Biochemist: The target is the protein component of bacterial ribonuclease P, with this sequence: MAKLWKRIPGSVYKRVFDNSKAYHGTFIVVFVSPALTHVVGFTASRKVGESVERNYARRLMKEAFRSVSPSLMPDFAYVLVARKPIVASSVEDVRHELARLTAQYRQQ

The starting design is a 94-residue minibinder: MKKIKLTPAAKKLMKEFEKIYMKNNRDLMKVLYKHANDTDGDLPPNSETGEKALDLLQDGFILLDPILANEVTEQDIKEIKELIKKTRKFLKEQ

The predicted pose of the binder on its target:
Amino acid sequence: MAKLWKRIPGSVYKRVFDNSKAYHGTFIVVFVSPALTHVVGFTASRKVGESVERNYARRLMKEAFRSVSPSLMPDFAYVLVARKPIVASSVEDVRHELARLTAQYRQQ
Amino acid sequence: MKKIKLTPAAKKLMKEFEKIYMKNNRDLMKVLYKHANDTDGDLPPNSETGEKALDLLQDGFILLDPILANEVTEQDIKEIKELIKKTRKFLKEQ
């Protein structure tokens, strides 16, 4: 499957984060910022758990993001940071939350 | 532990904390990005510095919850102040 989103370029990441807004959910926090292209990032703190839990969290966020991404605005960066409750969640839980959080952004 | 309804003065203080918190989070994300591998959108930390940046972000998410719910205790305020100090010290060392 072709990749829908690009990585945040090393030359612009500071500007991307300097212009970001954060939207807080139960399972994730989403940082959203204007960007030149559609870029993404996924990360999970060791406070989420050990390597297995951290990898699972990133996989959940990636799958949820892939499902929601067709409805998202282009030319924005999205960085998803897992919160600890994600380890007891499902892709459907994260997908619904991601859709809700990104809908809040569109209303601004 | 007693929950505090936010007076005008307390609301102003919480707004100041939120502003500092958001600035700190942006700076923590920049530190994380510098200290993480970027493999197909995955941003796993590659050093203790990256891990600490993520740890501080996670601590902030937990402490922001009562502010967003408008149910802040005196203990919450104390912990928020301590987190801000700890985060600023960490960022200054970067």
């Amino acid at each position: 499957m072709a990749k829908l989103w690009k990585r945040i370029p090393g030359s612009v990441y500071k500007r991307v984060f300097d212009n970001s807004k954060a939207y807080h959910g139960t399972f994730i926090v989403v940082f959203v910022s204007p960007a030149l292209t559609h870029v993404v990032g996924f990360t999970a703190s060791r406070k989420v758990g050990e390597s297995v839990e951290r990898n699972y969290a990133r996989r959940l966020m990636k799958e949820a993001f892939r499902s929601v991404s067709p409805s998202l605005m282009p030319d924005f960066a999205y960085v998803l940071v897992a919160r600890k409750p994600i380890v007891a969640s499902s892709v459907e839980d994260v997908r619904h939350e991601l859709a809700r959080l990104t809908a809040q952004y569109r209303q601004q | 532990m007693k929950k505090i309804k936010l007076t005008p003065a307390a609301k102003k203080l919480m707004k100041e904390f939120e502003k500092i918190y958001m600035k700190n989070n942006r700076d923590l994300m920049k530190v994380l990005y510098k200290h993480a591998n970027d493999t197909d959108g995955d941003l796993p930390p590659n050093s203790e510095t990256g891990e600490k940046a993520l740890d501080l972000l996670q601590d902030g998410f937990i402490l922001l919850d009562p502010i967003l719910a408008n149910e802040v205790t005196e203990q919450d305020i104390k912990e928020i102040k301590e987190l801000i100090k700890k985060t600023r010290k960490f960022l200054k060392e970067q």

How does it sit on the target?

Structural biologist: The structures and binding outcomes here are all computer predictions, not measurements. On the binder's first helix, M29, K30 and Y33 gather around target F17. A stretch of loop and strand follows, where G41 and L43 make backbone hydrogen bonds with target F42, and D42 forms salt bridges with target R58 and K62. The second helix lays L54 against target T43 and S45, sets F61 on target V29, V81 and R83, and presents acidic side chains to target R46, K47 and R54.

Biochemist: What does F to Y at position 61 do?

Structural biologist: Computed binding goes down. The ring leaves target V81 and R83 for H24 and F31, while binder Q58 loses its hydrogen bond to the backbone of target A82. The added hydroxyl may fit poorly in this largely nonpolar spot. The starting design remains the parent, meaning the best so far, on which each variant is built.

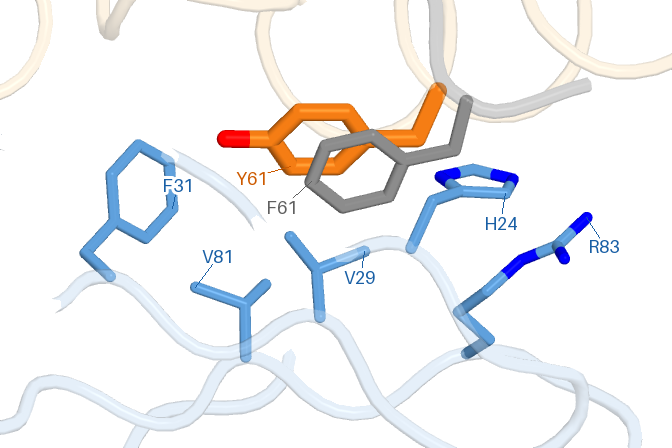
F to Y at position 61, with the old side chain gray, the new one orange, and target H24, V29, F31, V81 and R83 blue. Each close-up shows one of several predicted models, with close polar atoms joined by dashes; a bond that most other predictions lack is treated as absent in the text.

Biochemist: And R to M at position 26, in the first helix?

Structural biologist: Predicted binding is weaker. Arginine lies against target F17 and D18 and hydrogen-bonds to the S20 backbone, whereas methionine touches target F17, S20 and F31. Binder Q58 again loses its bond, so the effect may involve a wider adjustment of the interface.

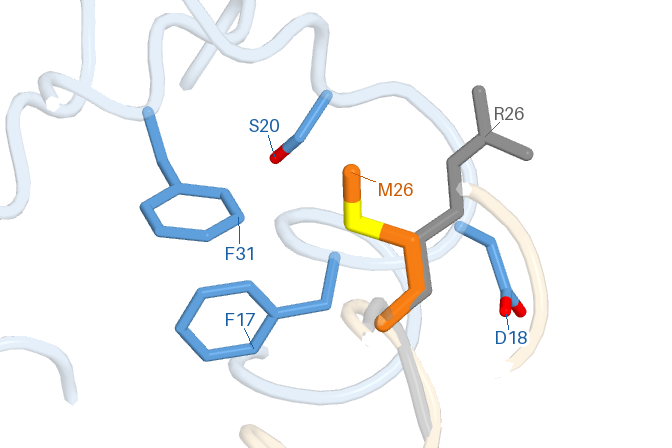
R to M at position 26, beside target F17, D18, S20 and F31.

Biochemist: What about E to K at position 48 with F to L at position 61?

Structural biologist: The pair is predicted to destabilize the complex greatly, and no reliable pose emerges. Lysine puts a positive charge where glutamate paired with target R46, and leucine offers less surface to target V29 and V81. Either could be responsible.

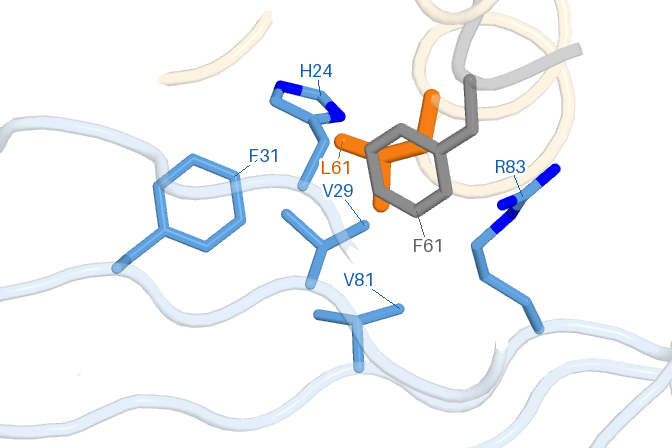
F to L at position 61, among target H24, V29, F31, V81 and R83.

Biochemist: How does Y to D at position 33 fare?

Structural biologist: Computed binding drops sharply, and the binder cannot be placed with confidence. Tyrosine nestles against target I8, Y13 and F17 and hydrogen-bonds to the I8 backbone. A short, charged aspartate probably can neither fill that space nor tolerate burial there.

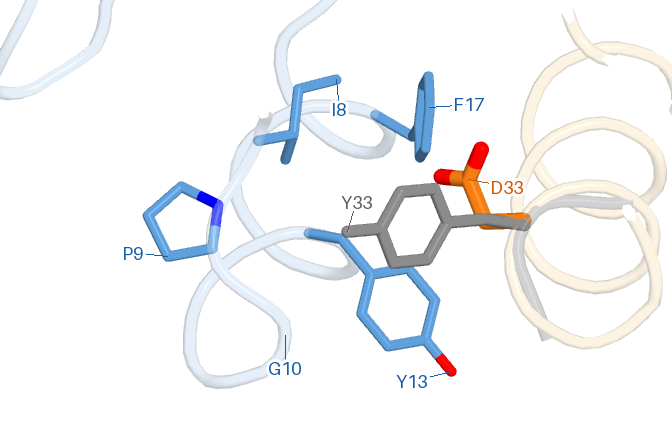
Y to D at position 33, laid onto the parent's pose, with target I8, Y13 and F17.

Biochemist: And D to Y at position 38, in the first strand?

Structural biologist: The predicted effect is positive, and this variant becomes the parent. Aspartate only rested against target R7. Tyrosine contacts both K6 and R7 and hydrogen-bonds to the target backbone at K6 and V40. Its ring plausibly suits the long aliphatic stems of those basic residues.

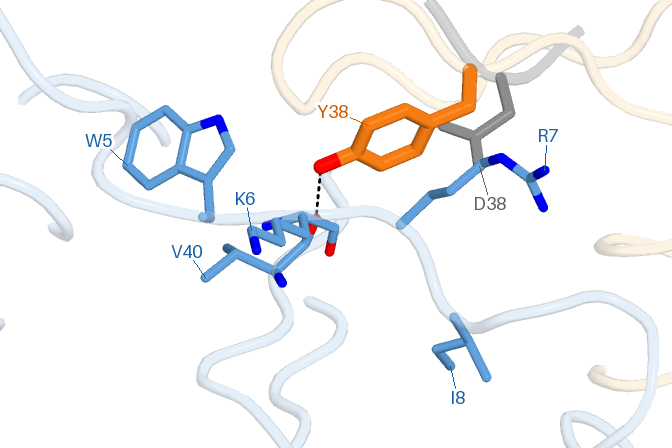
D to Y at position 38, near target K6, R7 and V40.

Biochemist: What happens with L to Y at position 32 plus L to S at position 43?

Structural biologist: Predicted binding is much weaker. Y32 gains contact with target T43, but S43 lacks the backbone hydrogen bonds that leucine made to target F42 and T43. Leucine may help hold the strand in position, though this variant cannot separate the two mutations.

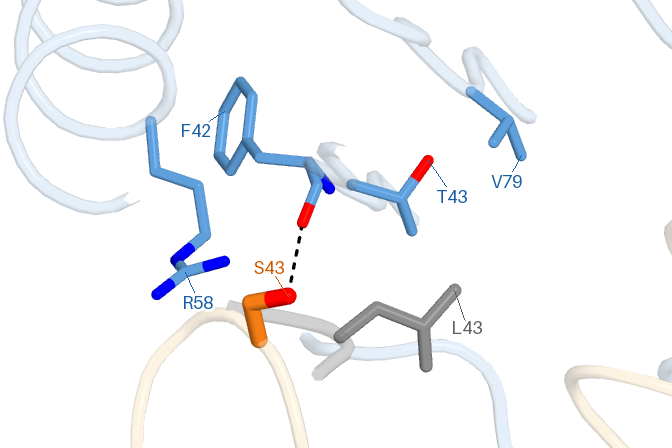
L to S at position 43, with target F42, T43, R58 and V79.

Biochemist: Take P to I at position 44 together with E to H at position 51.

Structural biologist: Computed binding goes up, and both mutations pass into the parent. Proline only grazed target T43, while isoleucine reaches from the second strand to target R58. Histidine stays against target R46 but gives up glutamate's salt bridge with target R54. The new packing might outweigh that loss, but neither mutation can be credited alone.

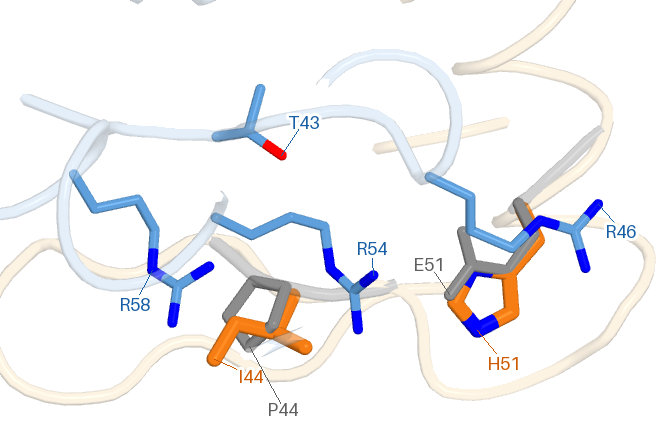
P to I at position 44 and E to H at position 51, with target T43, R46, R54 and R58.

Biochemist: What does Y to A at position 38 do?

Structural biologist: It is computed to be highly unfavorable. Alanine keeps no stable contact, losing the packing on target K6 and R7 and the bonds to the target backbone. Binder Y33 also slips off target I8, suggesting that Y38 supports its neighbor.

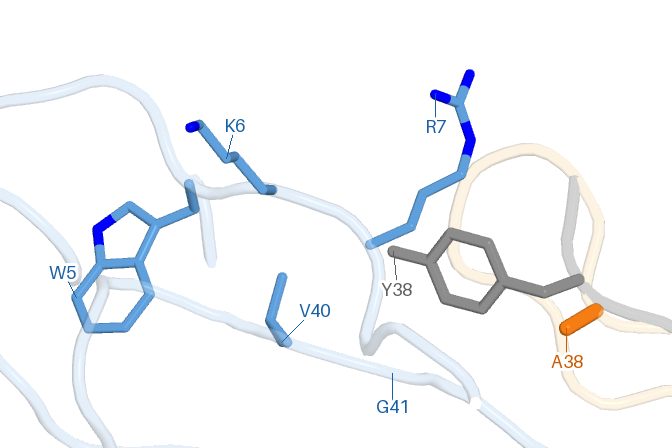
Y to A at position 38, near target K6, R7 and V40.

Biochemist: And D to Y at position 42, in the second strand?

Structural biologist: The predicted effect is strongly negative. Tyrosine touches target F42, R58 and K62, but cannot reproduce aspartate's salt bridges to the latter two. Charge appears to matter more than bulk here.

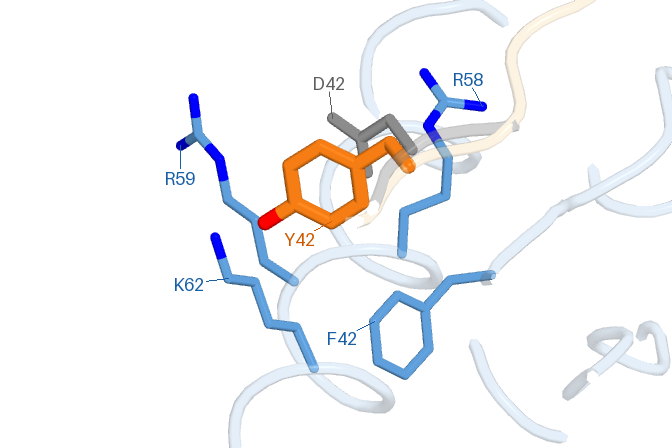
D to Y at position 42, facing target F42, R58 and K62.

Biochemist: How about L to I at position 68, in the second helix?

Structural biologist: Computed binding is essentially unchanged, so the parent keeps leucine. Both side chains merely brush target H24, leaving little to gain or lose by the swap.

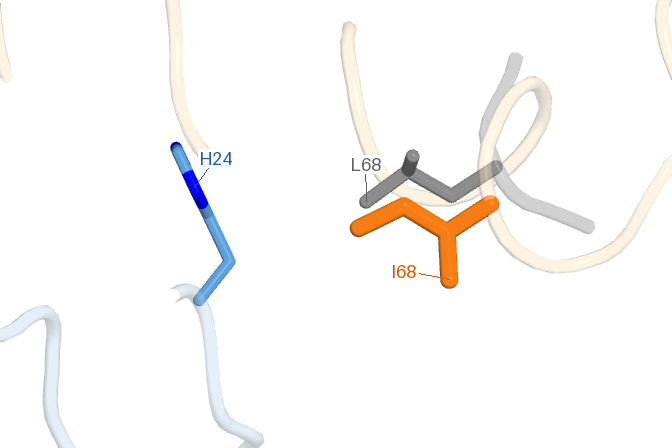
L to I at position 68, beside target H24.

Biochemist: What of L to Y at position 54 with L to M at position 68?

Structural biologist: Predicted binding is far weaker, with no dependable pose. L54 fits against target T43, A44 and S45, where tyrosine may be too large. Position 68 is more peripheral, but a contribution from methionine cannot be excluded.

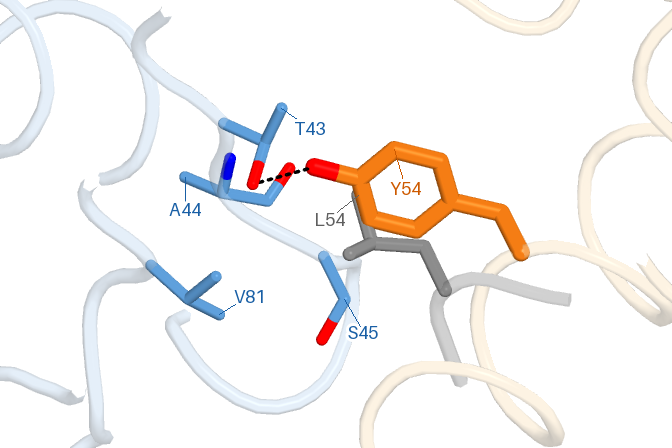
L to Y at position 54, with target T43, A44, S45 and V81.

Biochemist: And H to D at position 51 with K to T at position 52?

Structural biologist: Together they are predicted to destabilize the complex severely. The old residues lay on or just beside target R46. Now D51 forms salt bridges with target R46 and R54, and T52 hydrogen-bonds to that same R46. However, the binder shifts, and its N25 comes away from target F31. Attractive local pairs may be costing it the overall fit.

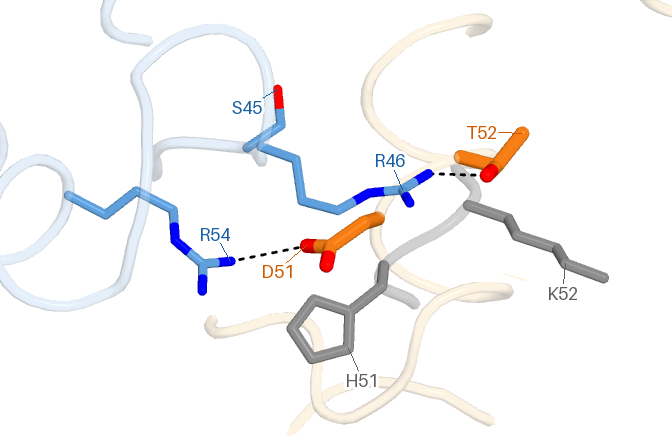
H to D at position 51 and K to T at position 52, near target S45, R46 and R54.

Biochemist: What follows from M to S at position 29 plus L to A at position 64?

Structural biologist: Computed binding falls steeply. Methionine spanned target F17, F31 and V79, while serine reaches only F17, and alanine keeps little of leucine's contact with target H24. Lost hydrophobic packing is the likely cause, though each mutation's share is unknown.

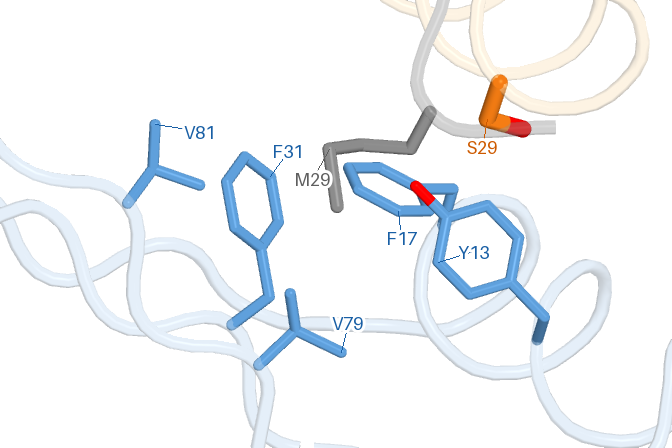
M to S at position 29, among target F17, F31 and V79.

Biochemist: Consider N to F at position 25 with G to L at position 41.

Structural biologist: Predicted binding is stronger, making this the new parent. Asparagine touched target F31, and phenylalanine covers target H24 too. In the loop, leucine preserves glycine's backbone bond to target F42 while adding packing against target K6, R7, V40 and F42. Binder Y38 lets go of target K6, but the extra buried surface from one or both mutations probably compensates.

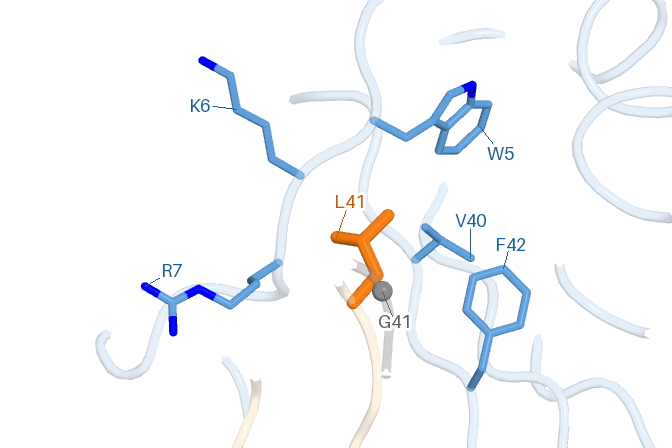
G to L at position 41, with target K6, R7, V40 and F42.

Biochemist: What about R to V at position 26?

Structural biologist: The predicted effect is about neutral, and arginine stays. Valine retains contact with target F17 but not D18 or the S20 backbone. Those interactions therefore look dispensable, at least in this parent, and their loss may not explain the methionine result.

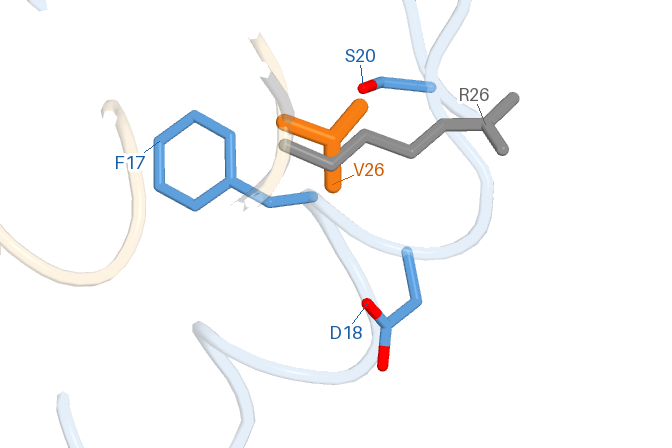
R to V at position 26, beside target F17, D18 and S20.

Biochemist: And L to Y at position 32 by itself?

Structural biologist: That is computed to be unfavorable. Tyrosine keeps leucine's contact with target T43 and adds a hydrogen bond to it. Elsewhere, though, binder Y38 loses its packing on target I8, and binder D55 its bond to target S45. The larger ring may nudge these regions out of place.

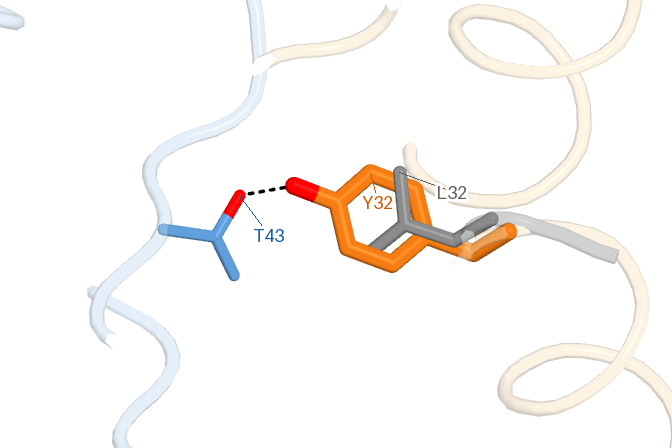
L to Y at position 32, next to target T43.

Biochemist: How does L to M at position 64 fare?

Structural biologist: It is predicted to stabilize the complex and is kept. Both residues lie against target H24, so the contacts do not explain the gain. Flexible methionine may simply fit the ring better.

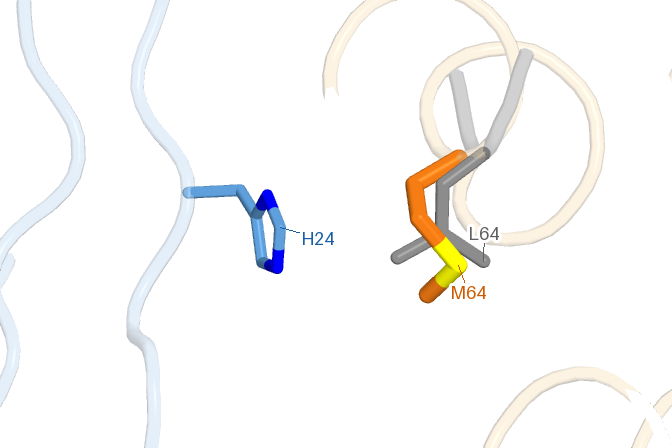
L to M at position 64, against target H24.

Biochemist: Which design comes out best overall?

Structural biologist: That variant does, with a confidently modelled interface and far stronger predicted binding than the start. It carries F25, Y38, L41, I44, H51 and M64, and its sequence is: MKKIKLTPAAKKLMKEFEKIYMKNFRDLMKVLYKHANYTDLDLIPNSETGHKALDLLQDGFILMDPILANEVTEQDIKEIKELIKKTRKFLKEQ

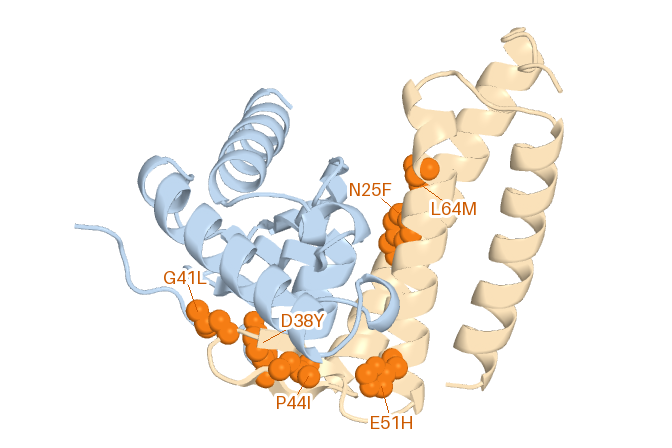
The whole final complex, with the target pale blue, the binder pale orange, and side chains that differ from the start as orange spheres.

Biochemist: So what does this target want from a binder?

Structural biologist: The predictions favor substantial nonpolar side chains over target F17, H24, V29, F31 and V81, supplied here by F25, M29, F61 and M64. They favor tyrosines at binder positions 33 and 38, which combine ring packing with hydrogen bonds to the target backbone. Binder L41 and L43 maintain backbone pairing with target F42, while I44 and L54 add packing nearby. Position 42 is best left acidic, facing target R58 and K62, and acids on the second helix complement target R46, K47 and R83. Positions 26 and 68 tolerate some substitutions.

They disfavor shrinking either tyrosine anchor or putting tyrosine at position 32, 42 or 61. Paired mutations also caution against small residues at 29, 43 and 64, extra bulk at 54, and a positive charge at 48. An added salt bridge or hydrogen bond is not expected to help if the rest of the interface has to move to make it.